# Redesigning a nanobody against an NmrA-like protein

A tryptophan sits in a loop of this target, beside helices that carry both greasy and charged side chains. The target is an NmrA-like domain-containing protein from Hypocreomycetidae fungi, possibly a single domain, and the binder is a nanobody. Every structure and binding effect here is computed, and none is measured.

Target sequence: MDDISFFIDMRNNVAALPGSGEVPVVFTHTFDVARFVAAALNLPVWERTSWIIGDRITWNDLAKQAQDVKGIPFHVTHDSIETLKAGVINELPSHPQFYDVYPKEHLQGFIAACGVMCEKGQANFTPERSLNELFPDIRPMTARDVLEKGWAAERE

Starting nanobody: QVQLVESGGGLVQAGGSLRLACIASGRTDGIFLMAWFRQAPGKEREFVAAINGFGSRTYYGESVKGRFTISRDNAKNTVYLQMNRLKPEDTAVYFCAAASVVYDDDGEPVFELFWGQGTQVTVSS

Numbering is sequential along each chain, with no antibody scheme. All replacements are in the nanobody and are made on the working design, the best so far. At first that is the starting sequence, for which the prediction finds no reliable docked position.

Design 1. Consider p.Phe32Tyr + p.Tyr59Ser + p.Glu108Gln + p.Phe111Val, spread over all three binding loops, or CDRs. None of the old residues has a dependable contact. The set is predicted to worsen binding. The nanobody still fails to settle on the target, so there are no contacts to explain the drop.

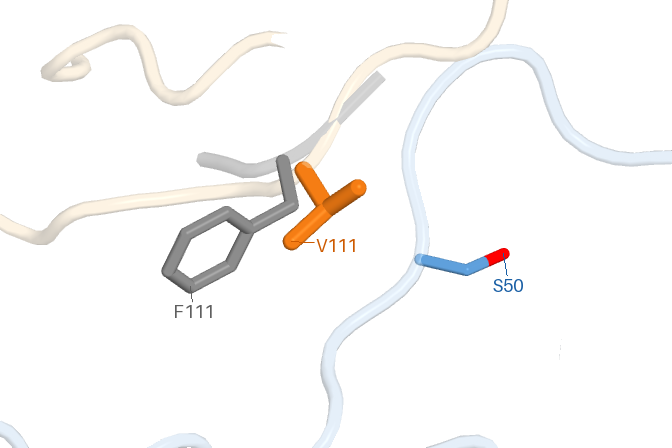
p.Phe111Val near target Ser50, with the old binder laid onto the new pose, the old side chain gray, the new one orange and target residues blue. These views use one predicted model apiece and draw its polar contacts as dashes; the text follows the consensus of the predictions, so the two can differ.

Design 2. p.Ile31Arg exchanges a greasy CDR1 side chain, with no established partner, for a long, positive one. Predicted binding after this replacement is reduced. The pose stays uncertain, and so does the reason.

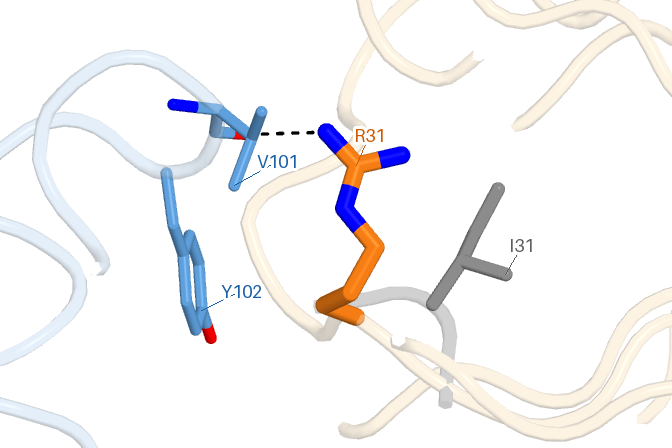
p.Ile31Arg with target Val101 and Tyr102, the old binder laid onto the new pose.

Design 3. p.Asp29Tyr + p.Phe32Tyr + p.Phe54Ser + p.Glu108Tyr removes two negative charges and adds three tyrosines, at positions with no known contacts yet. Against the working design, the result is predicted to be a poorer binder. No trustworthy pose emerges, and no single replacement can be blamed.

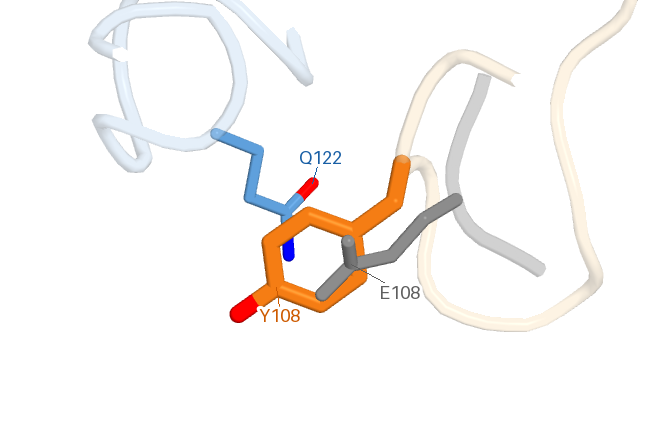
p.Glu108Tyr with target Gln122, the old binder laid onto the new pose.

Design 4. Take p.Arg57Gly + p.Ala99Leu + p.Tyr103Asp + p.Phe111Ile, one replacement in CDR2 and three in CDR3. The old residues again lack defined partners. Relative to the working design, computed affinity is lowered. The charge shifts toward negative, but without a credible complex its role is unknown.

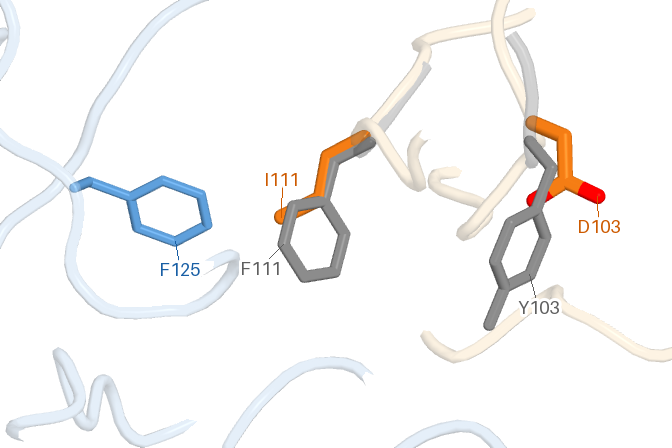
p.Phe111Ile and p.Tyr103Asp with target Phe125, the old binder laid onto the new pose.

Design 5. Consider p.Glu112Phe, which puts an aromatic ring in place of a CDR3 acid with no assigned contact. It is expected to weaken binding. Docking remains unresolved, and the starting sequence is still the working design.

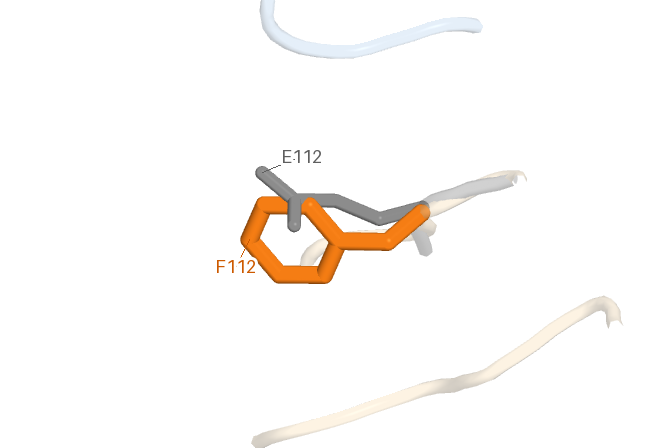
p.Glu112Phe, the old binder laid onto the new pose, with no target residue close enough to draw.

Design 6. p.Phe111Ile now comes alone, trading a flat CDR3 ring with no settled partner for a smaller, branched side chain. Predicted binding is greatly improved. A defined pose appears, with Ile111 nestled against target Val37, Phe110, Ala113 and Met117. Isoleucine probably fits this hydrophobic patch between helices better than the ring does. The same replacement was part of design 4, where its companions apparently masked the benefit. This becomes the working design.

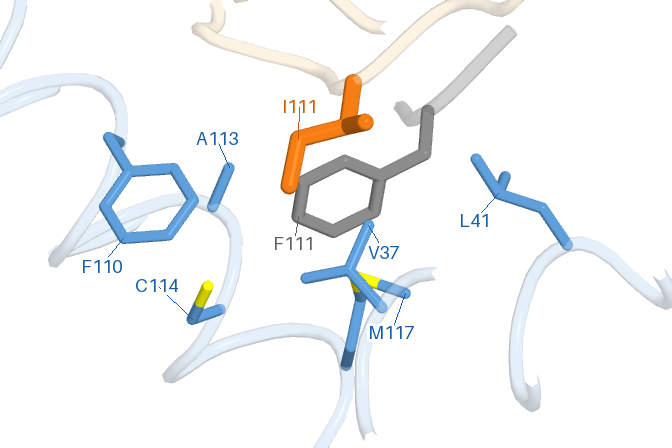
p.Phe111Ile among target Val37, Leu41, Phe110, Ala113, Cys114 and Met117.

Design 7. p.Tyr103Arg changes a CDR3 residue that hydrogen-bonds to the backbone of target Glu105. It is predicted to leave the nanobody about as good a binder as before. Arg103 bonds to the backbone of target Ala86 instead, and binder Leu33 gains contact with target Trp46. One backbone bond for another looks like an even trade, and the working design stays.

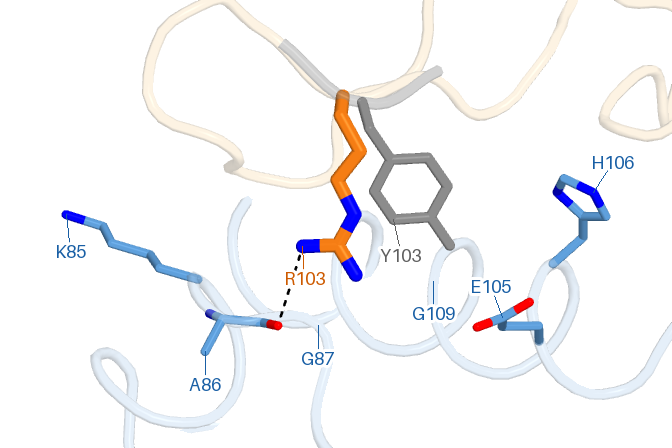
p.Tyr103Arg with target Lys85, Ala86, Gly87, Glu105, His106 and Gly109.

Design 8. Consider p.Val101Ile, which adds one carbon to a CDR3 side chain resting on target Gly109 and Phe110. Modelled affinity is neither clearly raised nor lowered. Ile101 keeps both contacts and reaches target His106, while binder Arg57 gains a hydrogen bond to the backbone of target Met1. There seems to be room here but little reward for filling it, and the replacement is not kept.

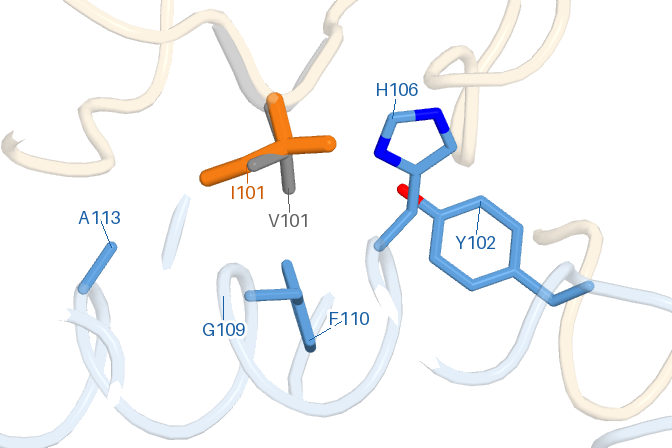
p.Val101Ile with target Tyr102, His106, Gly109, Phe110 and Ala113.

Design 9. Next comes p.Asp29Thr + p.Ala50Val + p.Tyr103His + p.Ile111Ala. Binder Asp29 hydrogen-bonds to target His106, Ala50 lies against target Trp46, Tyr103 bonds to the target backbone, and Ile111 fills the hydrophobic patch. The combination is predicted to worsen binding sharply. The defined pose disappears. Alanine may be too short for the patch, although the other three replacements could contribute.

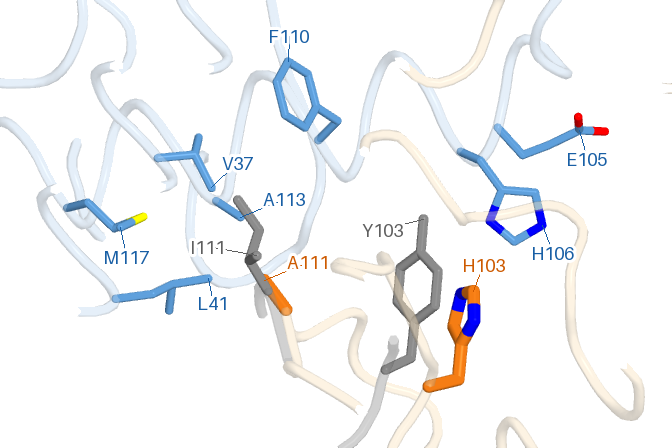
p.Ile111Ala and p.Tyr103His laid onto the earlier pose, with target Val37, Glu105, His106, Phe110, Ala113 and Met117.

Design 10. p.Asp29Glu + p.Tyr59Phe + p.Val101Arg + p.Tyr103Leu revisits three positions, the partners of target His106, Gly109 and Phe110, and Glu105. It also changes CDR2 Tyr59, which hydrogen-bonds to target Asp32 and leans on target Ala34, Arg35 and Trp46. Predicted binding is much reduced, and no reliable pose survives. Phenylalanine lacks tyrosine's hydroxyl, and arginine brings bulk and charge to a nonpolar contact. Either could matter, but neither is tested alone.

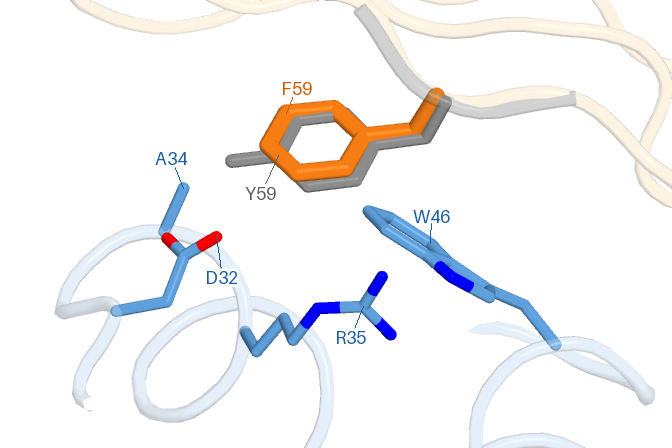
p.Tyr59Phe laid onto the earlier pose, with target Asp32, Ala34, Arg35 and Trp46.

Design 11. p.Leu33Lys puts a charge at a CDR1 position that only grazes target Ala34. Against the working design, it is predicted to make a far poorer binder. The pose becomes unreliable, which so slight a contact does not explain. Perhaps leucine supports the nanobody's own loops, or lysine is costly to bury at the interface.

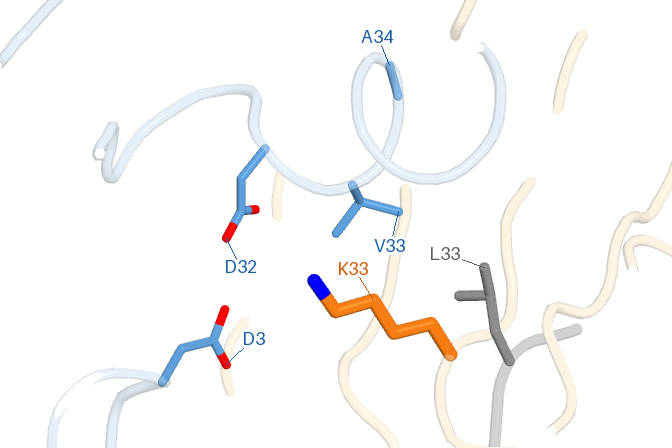
p.Leu33Lys with target Asp3, Asp32, Val33 and Ala34.

Design 12. Consider p.Gly30His, at a CDR1 position whose backbone hydrogen-bonds to target Tyr102. Computed affinity stays about level. His30 keeps that bond and meets target His106, which binder Asp29 now bonds through its backbone instead. Binder Leu33 gains target Trp46, but binder Phe54 loses target Phe98 and binder Pro109 loses target Gly109. Gains and losses plausibly cancel, so design 6 remains the working design.

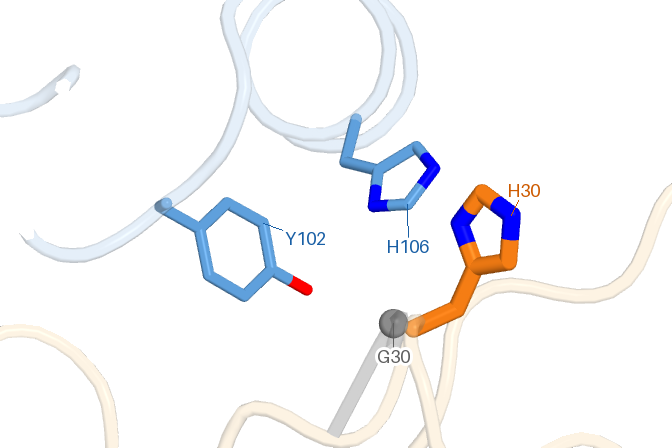
p.Gly30His with target Tyr102 and His106.

Design 13. Consider p.Asn52Leu + p.Gly53Val + p.Val101Thr + p.Tyr103Arg. In CDR2, Asn52 touches target Ala34 and Gly53 brushes the target's Val101. In CDR3, the binder's Val101 rests on target Gly109 and Phe110, and Tyr103 bonds to the target's Glu105 backbone. Together the replacements are predicted to improve binding. Leu52 covers target Val33 as well as Ala34, and Val53 lightly touches target Val101 and Tyr102. Thr101 keeps valine's contacts and adds a hydrogen bond to target Tyr102, while Arg103 again finds the target's Ala86 backbone. Since arginine alone changed little, the added packing and threonine's hydroxyl are plausible contributors, though neither is isolated. All four replacements enter the working design.

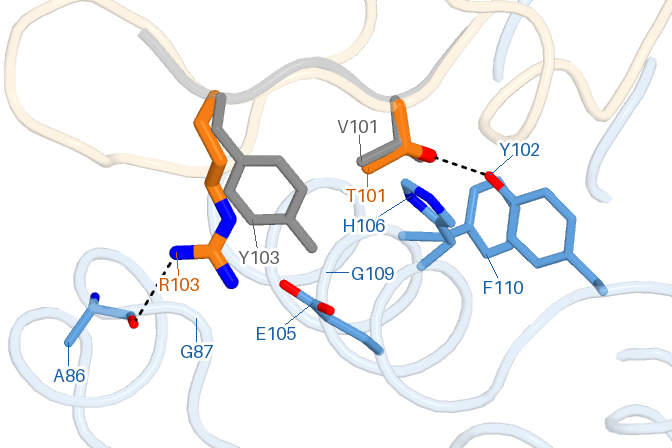
p.Val101Thr and p.Tyr103Arg with target Ala86, Tyr102, Glu105, His106, Gly109 and Phe110.

Design 14. p.Ser100Ala removes a hydroxyl from a CDR3 residue with no lasting target contact. Predicted binding is essentially unchanged. Alanine finds no partner either, suggesting the hydroxyl matters little, and the working design keeps serine.

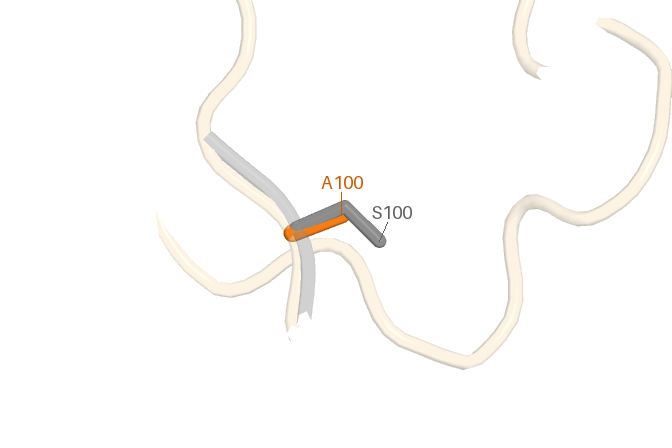
p.Ser100Ala, with no target residue close enough to draw.

Design 15. p.Phe54Val + p.Tyr59Lys + p.Pro109Asp + p.Ile111Glu alters four well-connected residues. Binder Phe54 sits among target Phe6, Val33, Phe98, Tyr102, Leu107 and Phe110, and Tyr59 spans target Asp32 to Trp46. Binder Pro109 lies on target Lys85, Gly87 and Gly109, and Ile111 on its hydrophobic patch. The result is predicted to be a much poorer binder, with no dependable pose. Shrinking the ring and putting charges into packed positions are likely costs, but their shares cannot be separated.

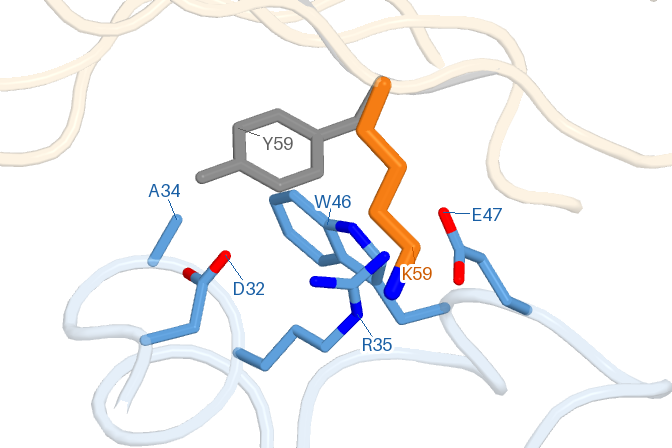
p.Tyr59Lys laid onto the earlier pose, with target Asp32, Ala34, Arg35, Trp46 and Glu47.

Design 16. Consider p.Asp29Asn + p.Phe32Asp + p.Phe54Met + p.Arg57Gly. Binder Asp29 bonds to target His106, Phe32 contacts target Val37, Tyr102 and Phe110, Phe54 occupies its aromatic cluster, and Arg57 forms a salt bridge with target Asp3. Computed affinity is greatly lowered, though a pose persists. Asn29 holds target His106 through its backbone. Binder Asp32 also bonds to His106, but of its old partners keeps only Phe110. Met54 reaches just target Met1, Tyr102 and Leu107, and Gly57 loses the salt bridge. Binder Gly30 releases target Tyr102, and the framework slips off target Pro44. New contacts elsewhere, including a salt bridge from binder Glu108 to target Lys120, apparently cannot make up for these losses.

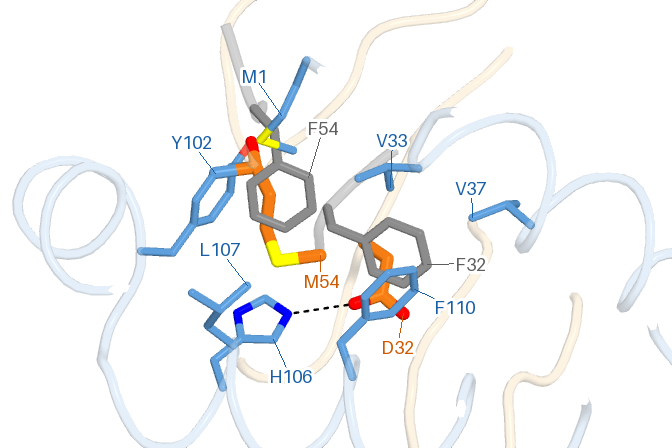
p.Phe54Met and p.Phe32Asp with target Met1, Val33, Val37, Tyr102, His106, Leu107 and Phe110.

The best overall is design 13, which carries p.Asn52Leu + p.Gly53Val + p.Val101Thr + p.Tyr103Arg + p.Phe111Ile. It is predicted to bind far better than the start, and its modelled interface is moderately confident.

Final nanobody: QVQLVESGGGLVQAGGSLRLACIASGRTDGIFLMAWFRQAPGKEREFVAAILVFGSRTYYGESVKGRFTISRDNAKNTVYLQMNRLKPEDTAVYFCAAASTVRDDDGEPVIELFWGQGTQVTVSS

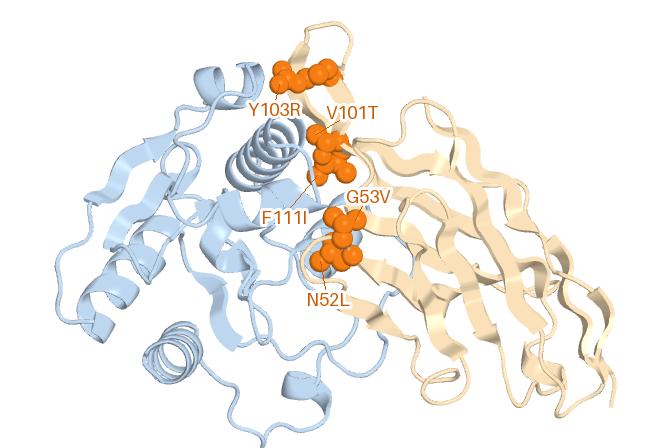
The final complex, with the target pale blue, the binder pale orange and side chains that differ from the start as orange spheres.

The predictions favor a binder that covers this target's hydrophobic helix faces. The clearest preference is isoleucine over phenylalanine at binder position 111, against target Val37, Phe110 and Ala113. The modelled interface also rests on aromatic binder Phe32 and Phe54 around target Tyr102 and Phe110, with Leu52 on target Val33 and Ala34. Binder Leu33, Phe47, Ala50 and Tyr59 surround target Trp46, while nonpolar framework residues and Leu113 meet the target's Leu43 and Pro44.

Polar groups appear to suit places where they have a partner: binder Asp29 with target His106, Arg57 with target Asp3, Tyr59 with target Asp32, and Thr101 with target Tyr102. Binder positions 30, 100 and 103 tolerate the single replacements tried, as does 101 with isoleucine. The predictions argue against lysine at binder position 33 and, on the weaker evidence of combined replacements, against shrinking or charging the residues at 32, 54, 59 and 111.